# Side-chain swaps in a minibinder against a type II haloacid dehalogenase

The target is a type II haloacid dehalogenase from Halobacteriales.

Target sequence: MPLRANEIEAITVDSYGTIVDPSAAERVVTEYTDDPDPLLAHWRAKYLSYVMIANAVEDYRPFDELIAAALEQALGAYGIETTAAEREGILDVFDELDPFEDVQSGLARLAEEHDVYVLSMGTPAMLEKLLDHAGIGAFVEDTISVHEIRMFKPDAAVYRHGAGRVGAPIERIAHAAGPAFDVRGAMAAGMQGVWIDRTGEPWDPWFPDPDIAIETFDEFADVLGI

Starting minibinder: MVQRLRRLFIRAVRADGRHMALGKMMAQILAFFKATGDPEAQRRMRRLAEALEGFLEHPSEEAFQRVVRTINDAYGYAKEQAAR

A model of the two together, with the target as the first chain:
Amino acid sequence: MPLRANEIEAITVDSYGTIVDPSAAERVVTEYTDDPDPLLAHWRAKYLSYVMIANAVEDYRPFDELIAAALEQALGAYGIETTAAEREGILDVFDELDPFEDVQSGLARLAEEHDVYVLSMGTPAMLEKLLDHAGIGAFVEDTISVHEIRMFKPDAAVYRHGAGRVGAPIERIAHAAGPAFDVRGAMAAGMQGVWIDRTGEPWDPWFPDPDIAIETFDEFADVLGI
Amino acid sequence: MVQRLRRLFIRAVRADGRHMALGKMMAQILAFFKATGDPEAQRRMRRLAEALEGFLEHPSEEAFQRVVRTINDAYGYAKEQAAR
């Protein structure tokens, strides 16, 4: 089903893997392994798995705690011994993740014509640091954290909470995200789904197609005619 | 006023990318002034809005430097109030 651009009243955007690139952690992880890519992929898969488990067993923990636990598990799985201080040093990279190159210009374009909100797994403290480091706070109307309701994406409650904070009918909100599961969750809750393909990996064949598949926020603005 | 100031700044960034370098200060100004209603804050927001409007109406190096000075003034006020 194509994007209904003329029916969009507000835009929500994901943060990690959409605005900022967590693979930038490679610089720090190379101090511990000659082959950082598999470790980084394992780490990411693990903390996203923890998110799904937390929802299923109803044991919410702040996202930074899940990221930390997943790092310890991933290092252990690869036979890498670390101290708590070393792991804290690796985790600090999440305060300094750089935005994708299109983000500043693309969000400025979108924000000229639409209210833009961040709807994110990150805690409010994580999002404050993220927006400050990426230099995009002036383009974002507000941030909306899953921490406010202690439930992770892709649970529909997250997207309904987002719609309530935005103050628009959920079907008039476009959610832009890099991770496919987030696009899927937003669409299941009734939002329009914009997939910002950051990885070049194919769309998940089990999921319904996104309302649109693009690669940058500039393309999103182009599709909206702005 | 905060919403209007945000939109003026976004338009300035789109008109002249040099304004992007002011983005971090602007974000902190907007966050602080969203939380306060005091008359001194409102006066500074109006001055900043006027500087941005002036740039948008008649772009020039002088107009840009006026935006820079006005942002620095508003930022300094916000930081001083936050330290209390």

All structures and binding effects here are computed rather than measured, so they could be mistaken.

## 1. Arg6→Phe/Arg14→His

This double mutant is predicted to bind worse than the starting design, which remains the current lead. Both arginines sit on the binder's first helix. Arg6 hydrogen-bonds to the target backbone at Gly137, Ala138 and Val140 and forms a salt bridge with Glu141. Arg14 pairs with the target's Glu112, though it also lies near the like-charged Arg109.

The mutant cannot be placed reliably on the target. Losing those polar links is a plausible cause, but the two swaps cannot be judged separately.

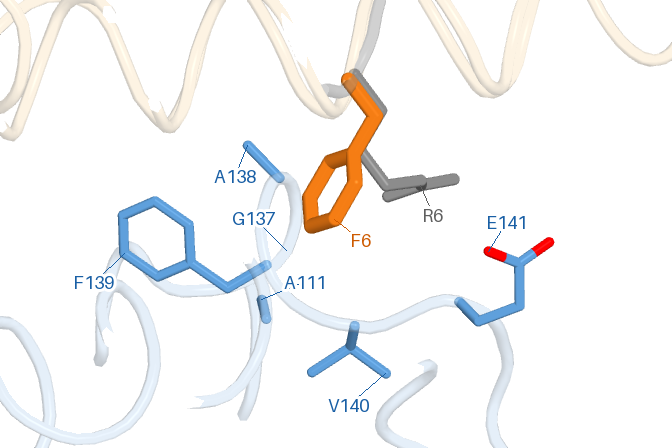
Arg6→Phe, overlaid on the earlier design's pose near target Ala111 and Gly137 to Glu141, with the old side chain gray, the new one orange and target residues blue. Throughout, dashed lines are the polar contacts of just the one model drawn; a bond that most other predictions lack is treated as absent in the text.

## 2. Phe9→Val

Predicted affinity decreases, and the swap is dropped. Phe9, on the first helix, rests against the target's Ala138 and Phe139. The mutant's binding position is uncertain, but a short, branched valine probably cannot cover this nonpolar patch as the ring does.

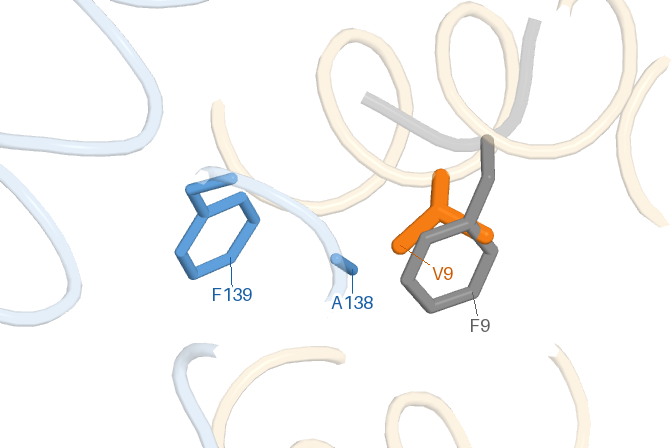
Phe9→Val beside target Ala138 and Phe139.

## 3. Gln3→Arg

This swap is predicted to stabilize the complex, and the mutant becomes the current lead. Gln3, near the start of the first helix, hydrogen-bonds to the target's Glu141, whereas Arg3 forms a salt bridge with Asp115. A long, positive side chain seems well suited to this acidic area. The binder's Arg6 also settles against target Phe139 and Glu141, and Ile10 against Ala108, while Lys24 loses touch with Gly135.

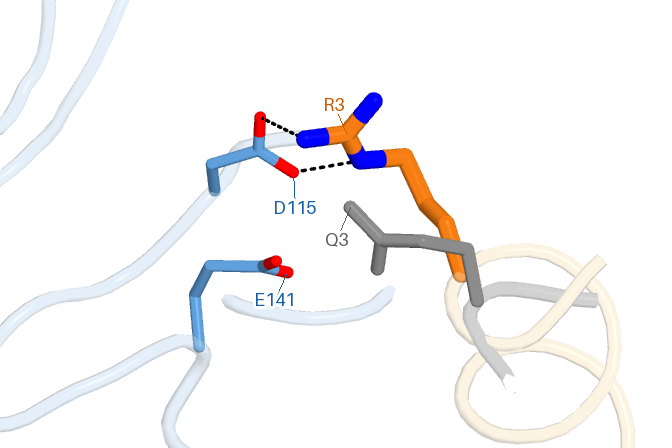
Gln3→Arg with target Asp115 and Glu141.

## 4. Lys24→Arg

The swap is predicted to be tolerated, with essentially no change, so the current lead keeps its lysine. Lys24, on the second helix, leans on the target's Asp132. Arginine keeps that contact and adds a salt bridge and a backbone hydrogen bond to the same residue. These extra links bring no evident gain, perhaps because they must compete with water.

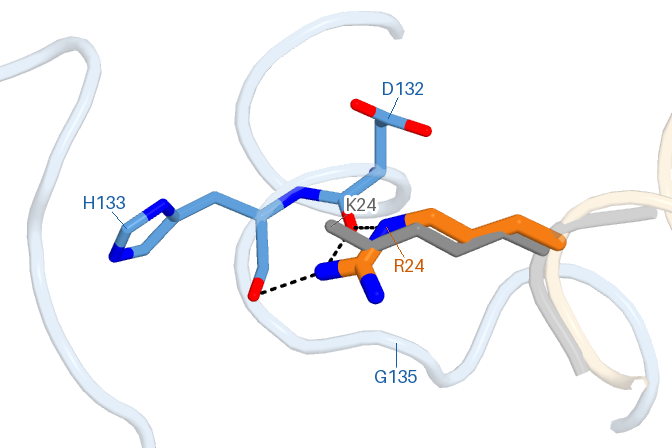
Lys24→Arg near target Asp132, His133 and Gly135.

## 5. Ala27→Leu

The mutant is a much poorer predicted binder and is set aside. Ala27, on the second helix, lies against the target's Gly137 and Ala138. With leucine, no dependable binding arrangement emerges. Glycine and alanine let a partner helix approach very closely, so there is probably no room for a larger side chain.

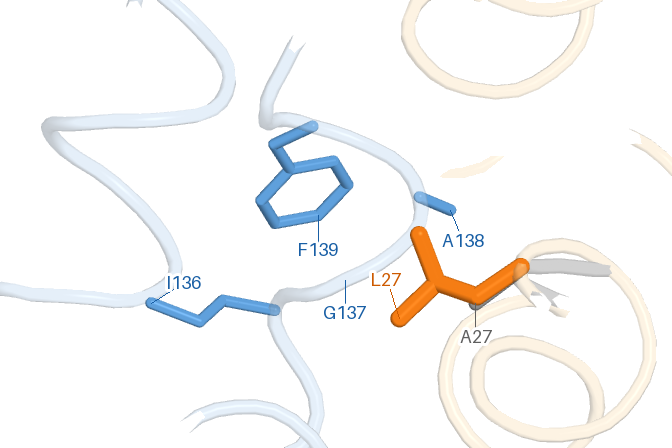
Ala27→Leu, overlaid on the earlier design's pose beside target Ile136 to Phe139.

## 6. Phe9→Tyr/Arg11→Phe

Together these swaps are predicted to be severely damaging, and neither is kept. In the current lead, Phe9 touches the target's Ala138, and Arg11, on the same helix, forms a salt bridge with Glu112. The mutant brings a hydroxyl to a nonpolar contact and removes a charge pair. Its placement is unresolved, and either swap could be responsible.

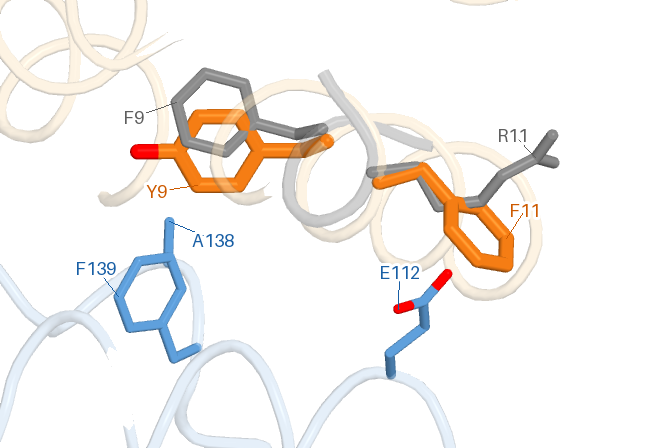
Phe9→Tyr/Arg11→Phe, overlaid on the earlier design's pose with target Glu112, Ala138 and Phe139.

## 7. Ile10→Glu

Predicted affinity decreases sharply, so Ile10 stays. This first-helix residue nestles among the target's Ala108, Ala111, Glu112 and Phe139. The model cannot settle on a position for the mutant. A carboxylate here would likely be stripped of water in mostly nonpolar surroundings and repelled by Glu112.

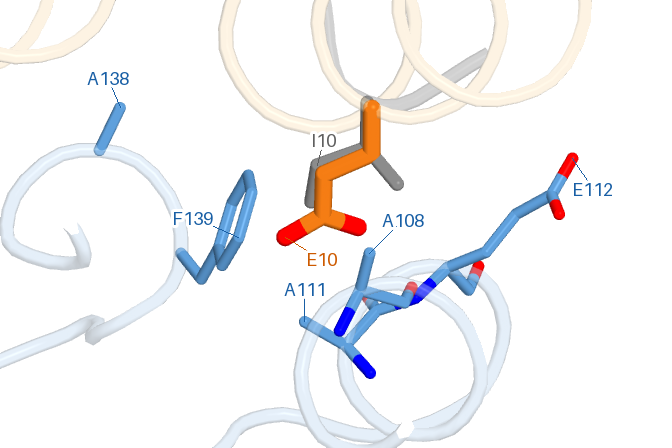
Ile10→Glu, overlaid on the earlier design's pose among target Ala108, Ala111, Glu112, Ala138 and Phe139.

## 8. Arg6→Met

This mutant is predicted to bind far worse and is discarded. In the current lead, Arg6 lies along the target's Ala138 and Phe139, hydrogen-bonds to the Ala138 backbone and pairs with Glu141. Methionine is also long and flexible, but it has neither the charge nor the hydrogen-bond donors. The mutant has no well-defined docking position, which suggests that arginine's polar tip is an anchor.

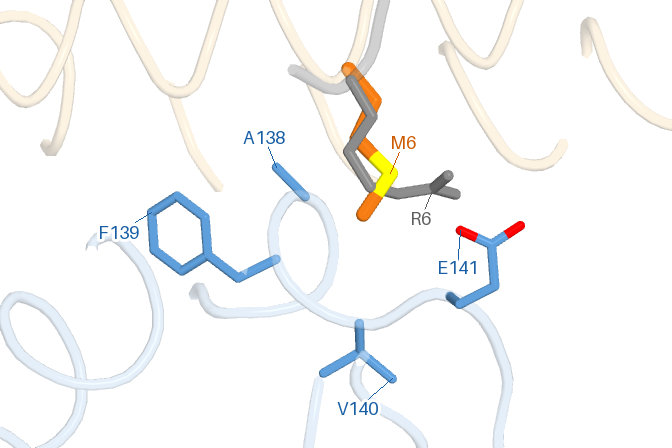
Arg6→Met with target Ala138, Phe139, Val140 and Glu141.

## 9. Arg3→Leu

Leucine is predicted to destabilize the complex, and Arg3 is retained. The arginine pairs with the target's Asp115, which a hydrocarbon side chain cannot do. The mutant's contacts are uncertain, but losing that attraction is the simplest explanation.

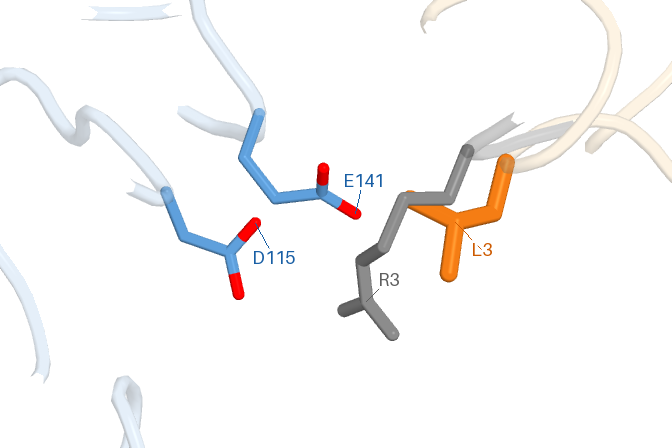
Arg3→Leu near target Asp115 and Glu141.

## 10. Met26→Leu

The result is a poorer predicted binder, leaving the current lead unchanged. Met26, on the second helix, sits against the target's Ala138, which leucine only grazes. Other contacts also disappear: binder Arg6 with target Phe139, Arg11 with Glu112, and Ala27 with Ala138. Leucine's shape may shift how the two helices sit on the target.

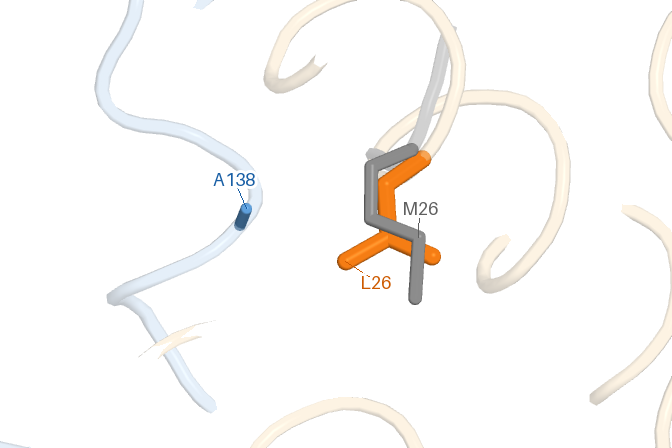
Met26→Leu beside target Ala138.

## 11. Phe9→Tyr

On its own, this swap is predicted to be highly damaging, and it is rejected. Phe9 meets the target's Ala138, while the tyrosine mutant has no trustworthy placement. The only addition is a hydroxyl, which may be too bulky or too polar for the site. This swap could account for the drop in mutant 6, so the effect of Arg11→Phe remains unknown.

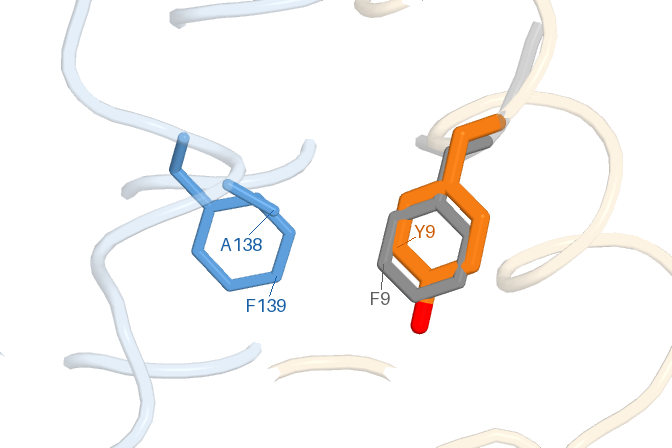
Phe9→Tyr beside target Ala138 and Phe139.

## 12. Gly17→Pro/Gly23→Ala/Met26→Val

The triple mutant is predicted to bind better and takes over as the current lead. All three sites are on the second helix. Position 17 has no lasting target contact before or after. Gly23 only brushes the target's Ala138, whereas Ala23 rests on Phe139. Val26 makes less contact with Ala138 than methionine does.

Binder Phe9 and Val13 also gain contact with target Phe139, and Lys24 hydrogen-bonds to the His133 backbone. In exchange, Arg6 eases away from target Phe139, Ile10 from Ala108, and Arg11 from Glu112. Tighter packing around Phe139 may help, as may replacing flexible glycines, but no single swap can take the credit.

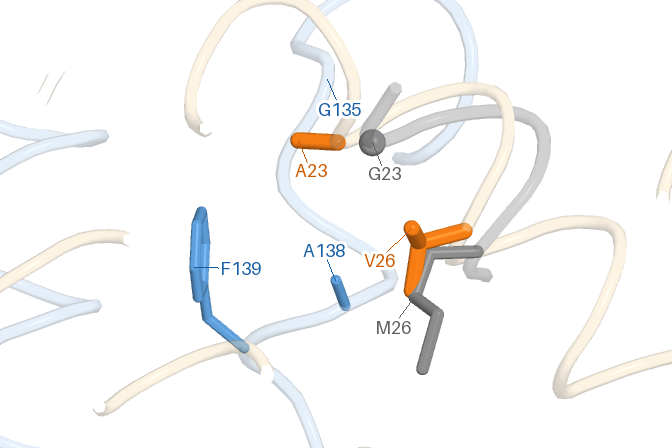
Gly23→Ala/Met26→Val with target Gly135, Ala138 and Phe139.

## 13. Arg3→Val

Predicted affinity decreases, so the current lead stands. Arg3 now forms salt bridges with the target's Asp115 and Glu141, while valine makes no persistent contact. Along with the leucine result, this suggests that the position benefits from both reach and positive charge.

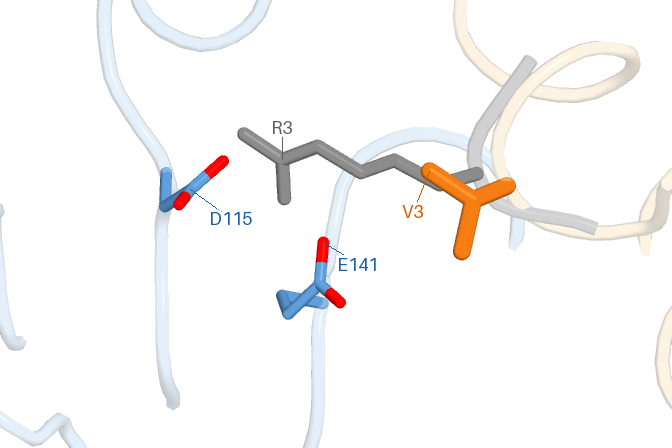
Arg3→Val near target Asp115 and Glu141.

## 14. Ala27→Met

Methionine is predicted to destabilize the complex greatly and is not adopted. Ala27 fits against the target's Gly137, and the mutant cannot be positioned with any certainty. Flexible methionine fares badly just as branched leucine does, which points to size as the problem.

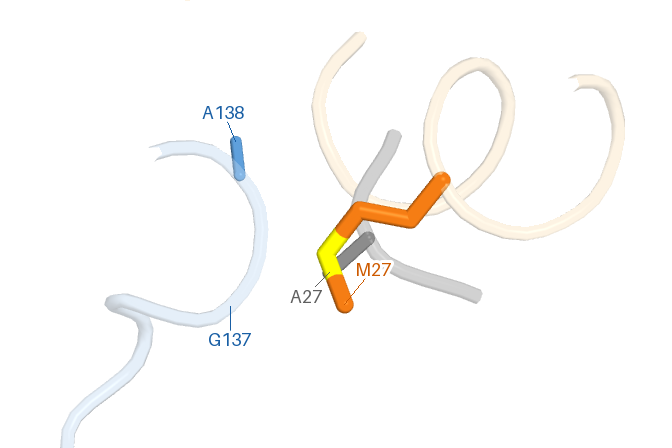
Ala27→Met beside target Gly137 and Ala138.

## 15. Ala31→Arg/Lys79→Glu

This pair is predicted to be advantageous, and both swaps join the current lead. Ala31, on the second helix, has no stable target contact, but Arg31 reaches the target's Glu128 and Asp132 and forms salt bridges with them. Position 79, on the fourth helix, makes no regular contact as either residue. The binder's Arg7 also gains a hydrogen bond to the backbone of target Ala111. The new charge pairs are a plausible source of the gain, although neither swap is tested alone.

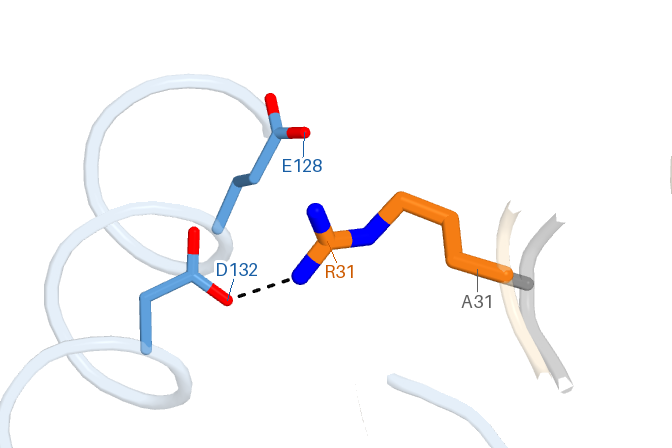
Ala31→Arg with target Glu128 and Asp132.

## 16. Lys24→Asn

The mutant is predicted to bind worse, and Lys24 stays. Lysine hydrogen-bonds to the target's His133 backbone and lies against Gly135. Asparagine bonds to the Asp132 backbone instead and loses the Gly135 contact, while the binder's Arg6 gains contact with target Glu141. Since arginine is tolerated here, length or positive charge probably matters more than simply making a hydrogen bond.

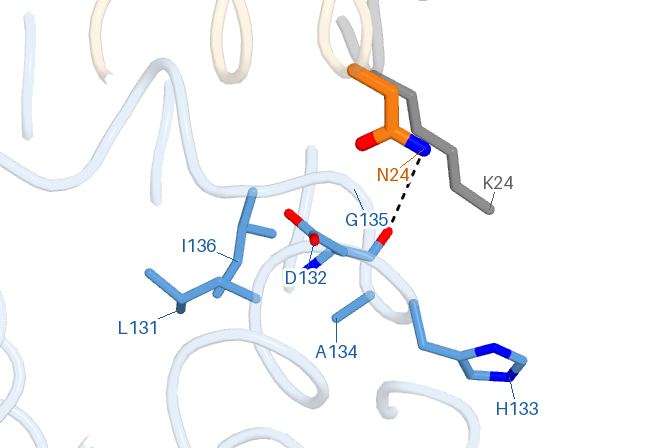
Lys24→Asn alongside target Leu131 to Ile136.

## 17. Ile10→Ala

Predicted affinity increases, and the swap is kept. Despite its smaller size, alanine touches the same target residues as isoleucine: Ala111, Glu112 and Phe139. Binder Arg3 now lies against target Asp115, and Arg6 against Phe139 and Glu141. The backbone hydrogen bonds from Arg7 and Lys24 are lost, as is the salt bridge from Arg31 to target Glu128.

A smaller residue may let the first helix sit closer, without the penalty of burying a charge that glutamate likely brings.

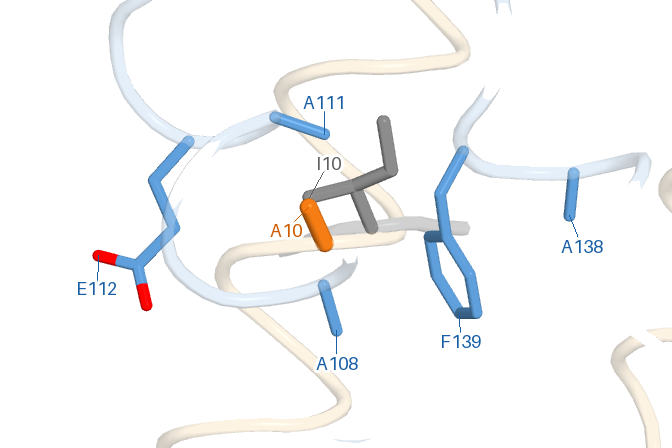
Ile10→Ala among target Ala108, Ala111, Glu112, Ala138 and Phe139.

## What the predictions favor

Mutant 17 is the best design overall, with a confidently modelled interface and far better predicted binding than the start. It carries Gln3→Arg/Ile10→Ala/Gly17→Pro/Gly23→Ala/Met26→Val/Ala31→Arg/Lys79→Glu.

Final sequence: MVRRLRRLFARAVRADPRHMALAKMVAQILRFFKATGDPEAQRRMRRLAEALEGFLEHPSEEAFQRVVRTINDAYGYAEEQAAR

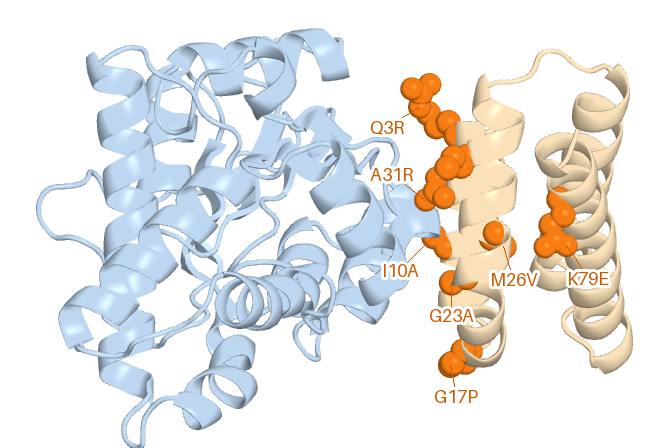
The whole final complex, with the target pale blue, the binder pale orange and side chains that differ from the start as orange spheres.

The predictions favor a close nonpolar fit around the target's Gly137, Ala138 and Phe139, supplied by binder Phe9, Ala10, Val13, Met20, Ala23, Val26 and Ala27. Position 9 prefers phenylalanine among the residues tried, and positions 10 and 27 do best with alanine.

Around that patch, the models favor long, positive side chains. Binder Arg6 appears central, gripping the target's backbone and Glu141. Arg3 pairs with target Asp115, and position 24 accepts lysine or arginine. Binder Arg7, Arg11, Arg14 and Lys34 also form salt bridges with acidic target residues, though none is tested alone. The role of Arg31 is less certain, since it is not among the final interface contacts.

The swaps to avoid, on these predictions, are nonpolar residues at binder positions 3 and 6, valine or tyrosine at 9, glutamate at 10, asparagine at 24, leucine at 26 and anything bulky at 27.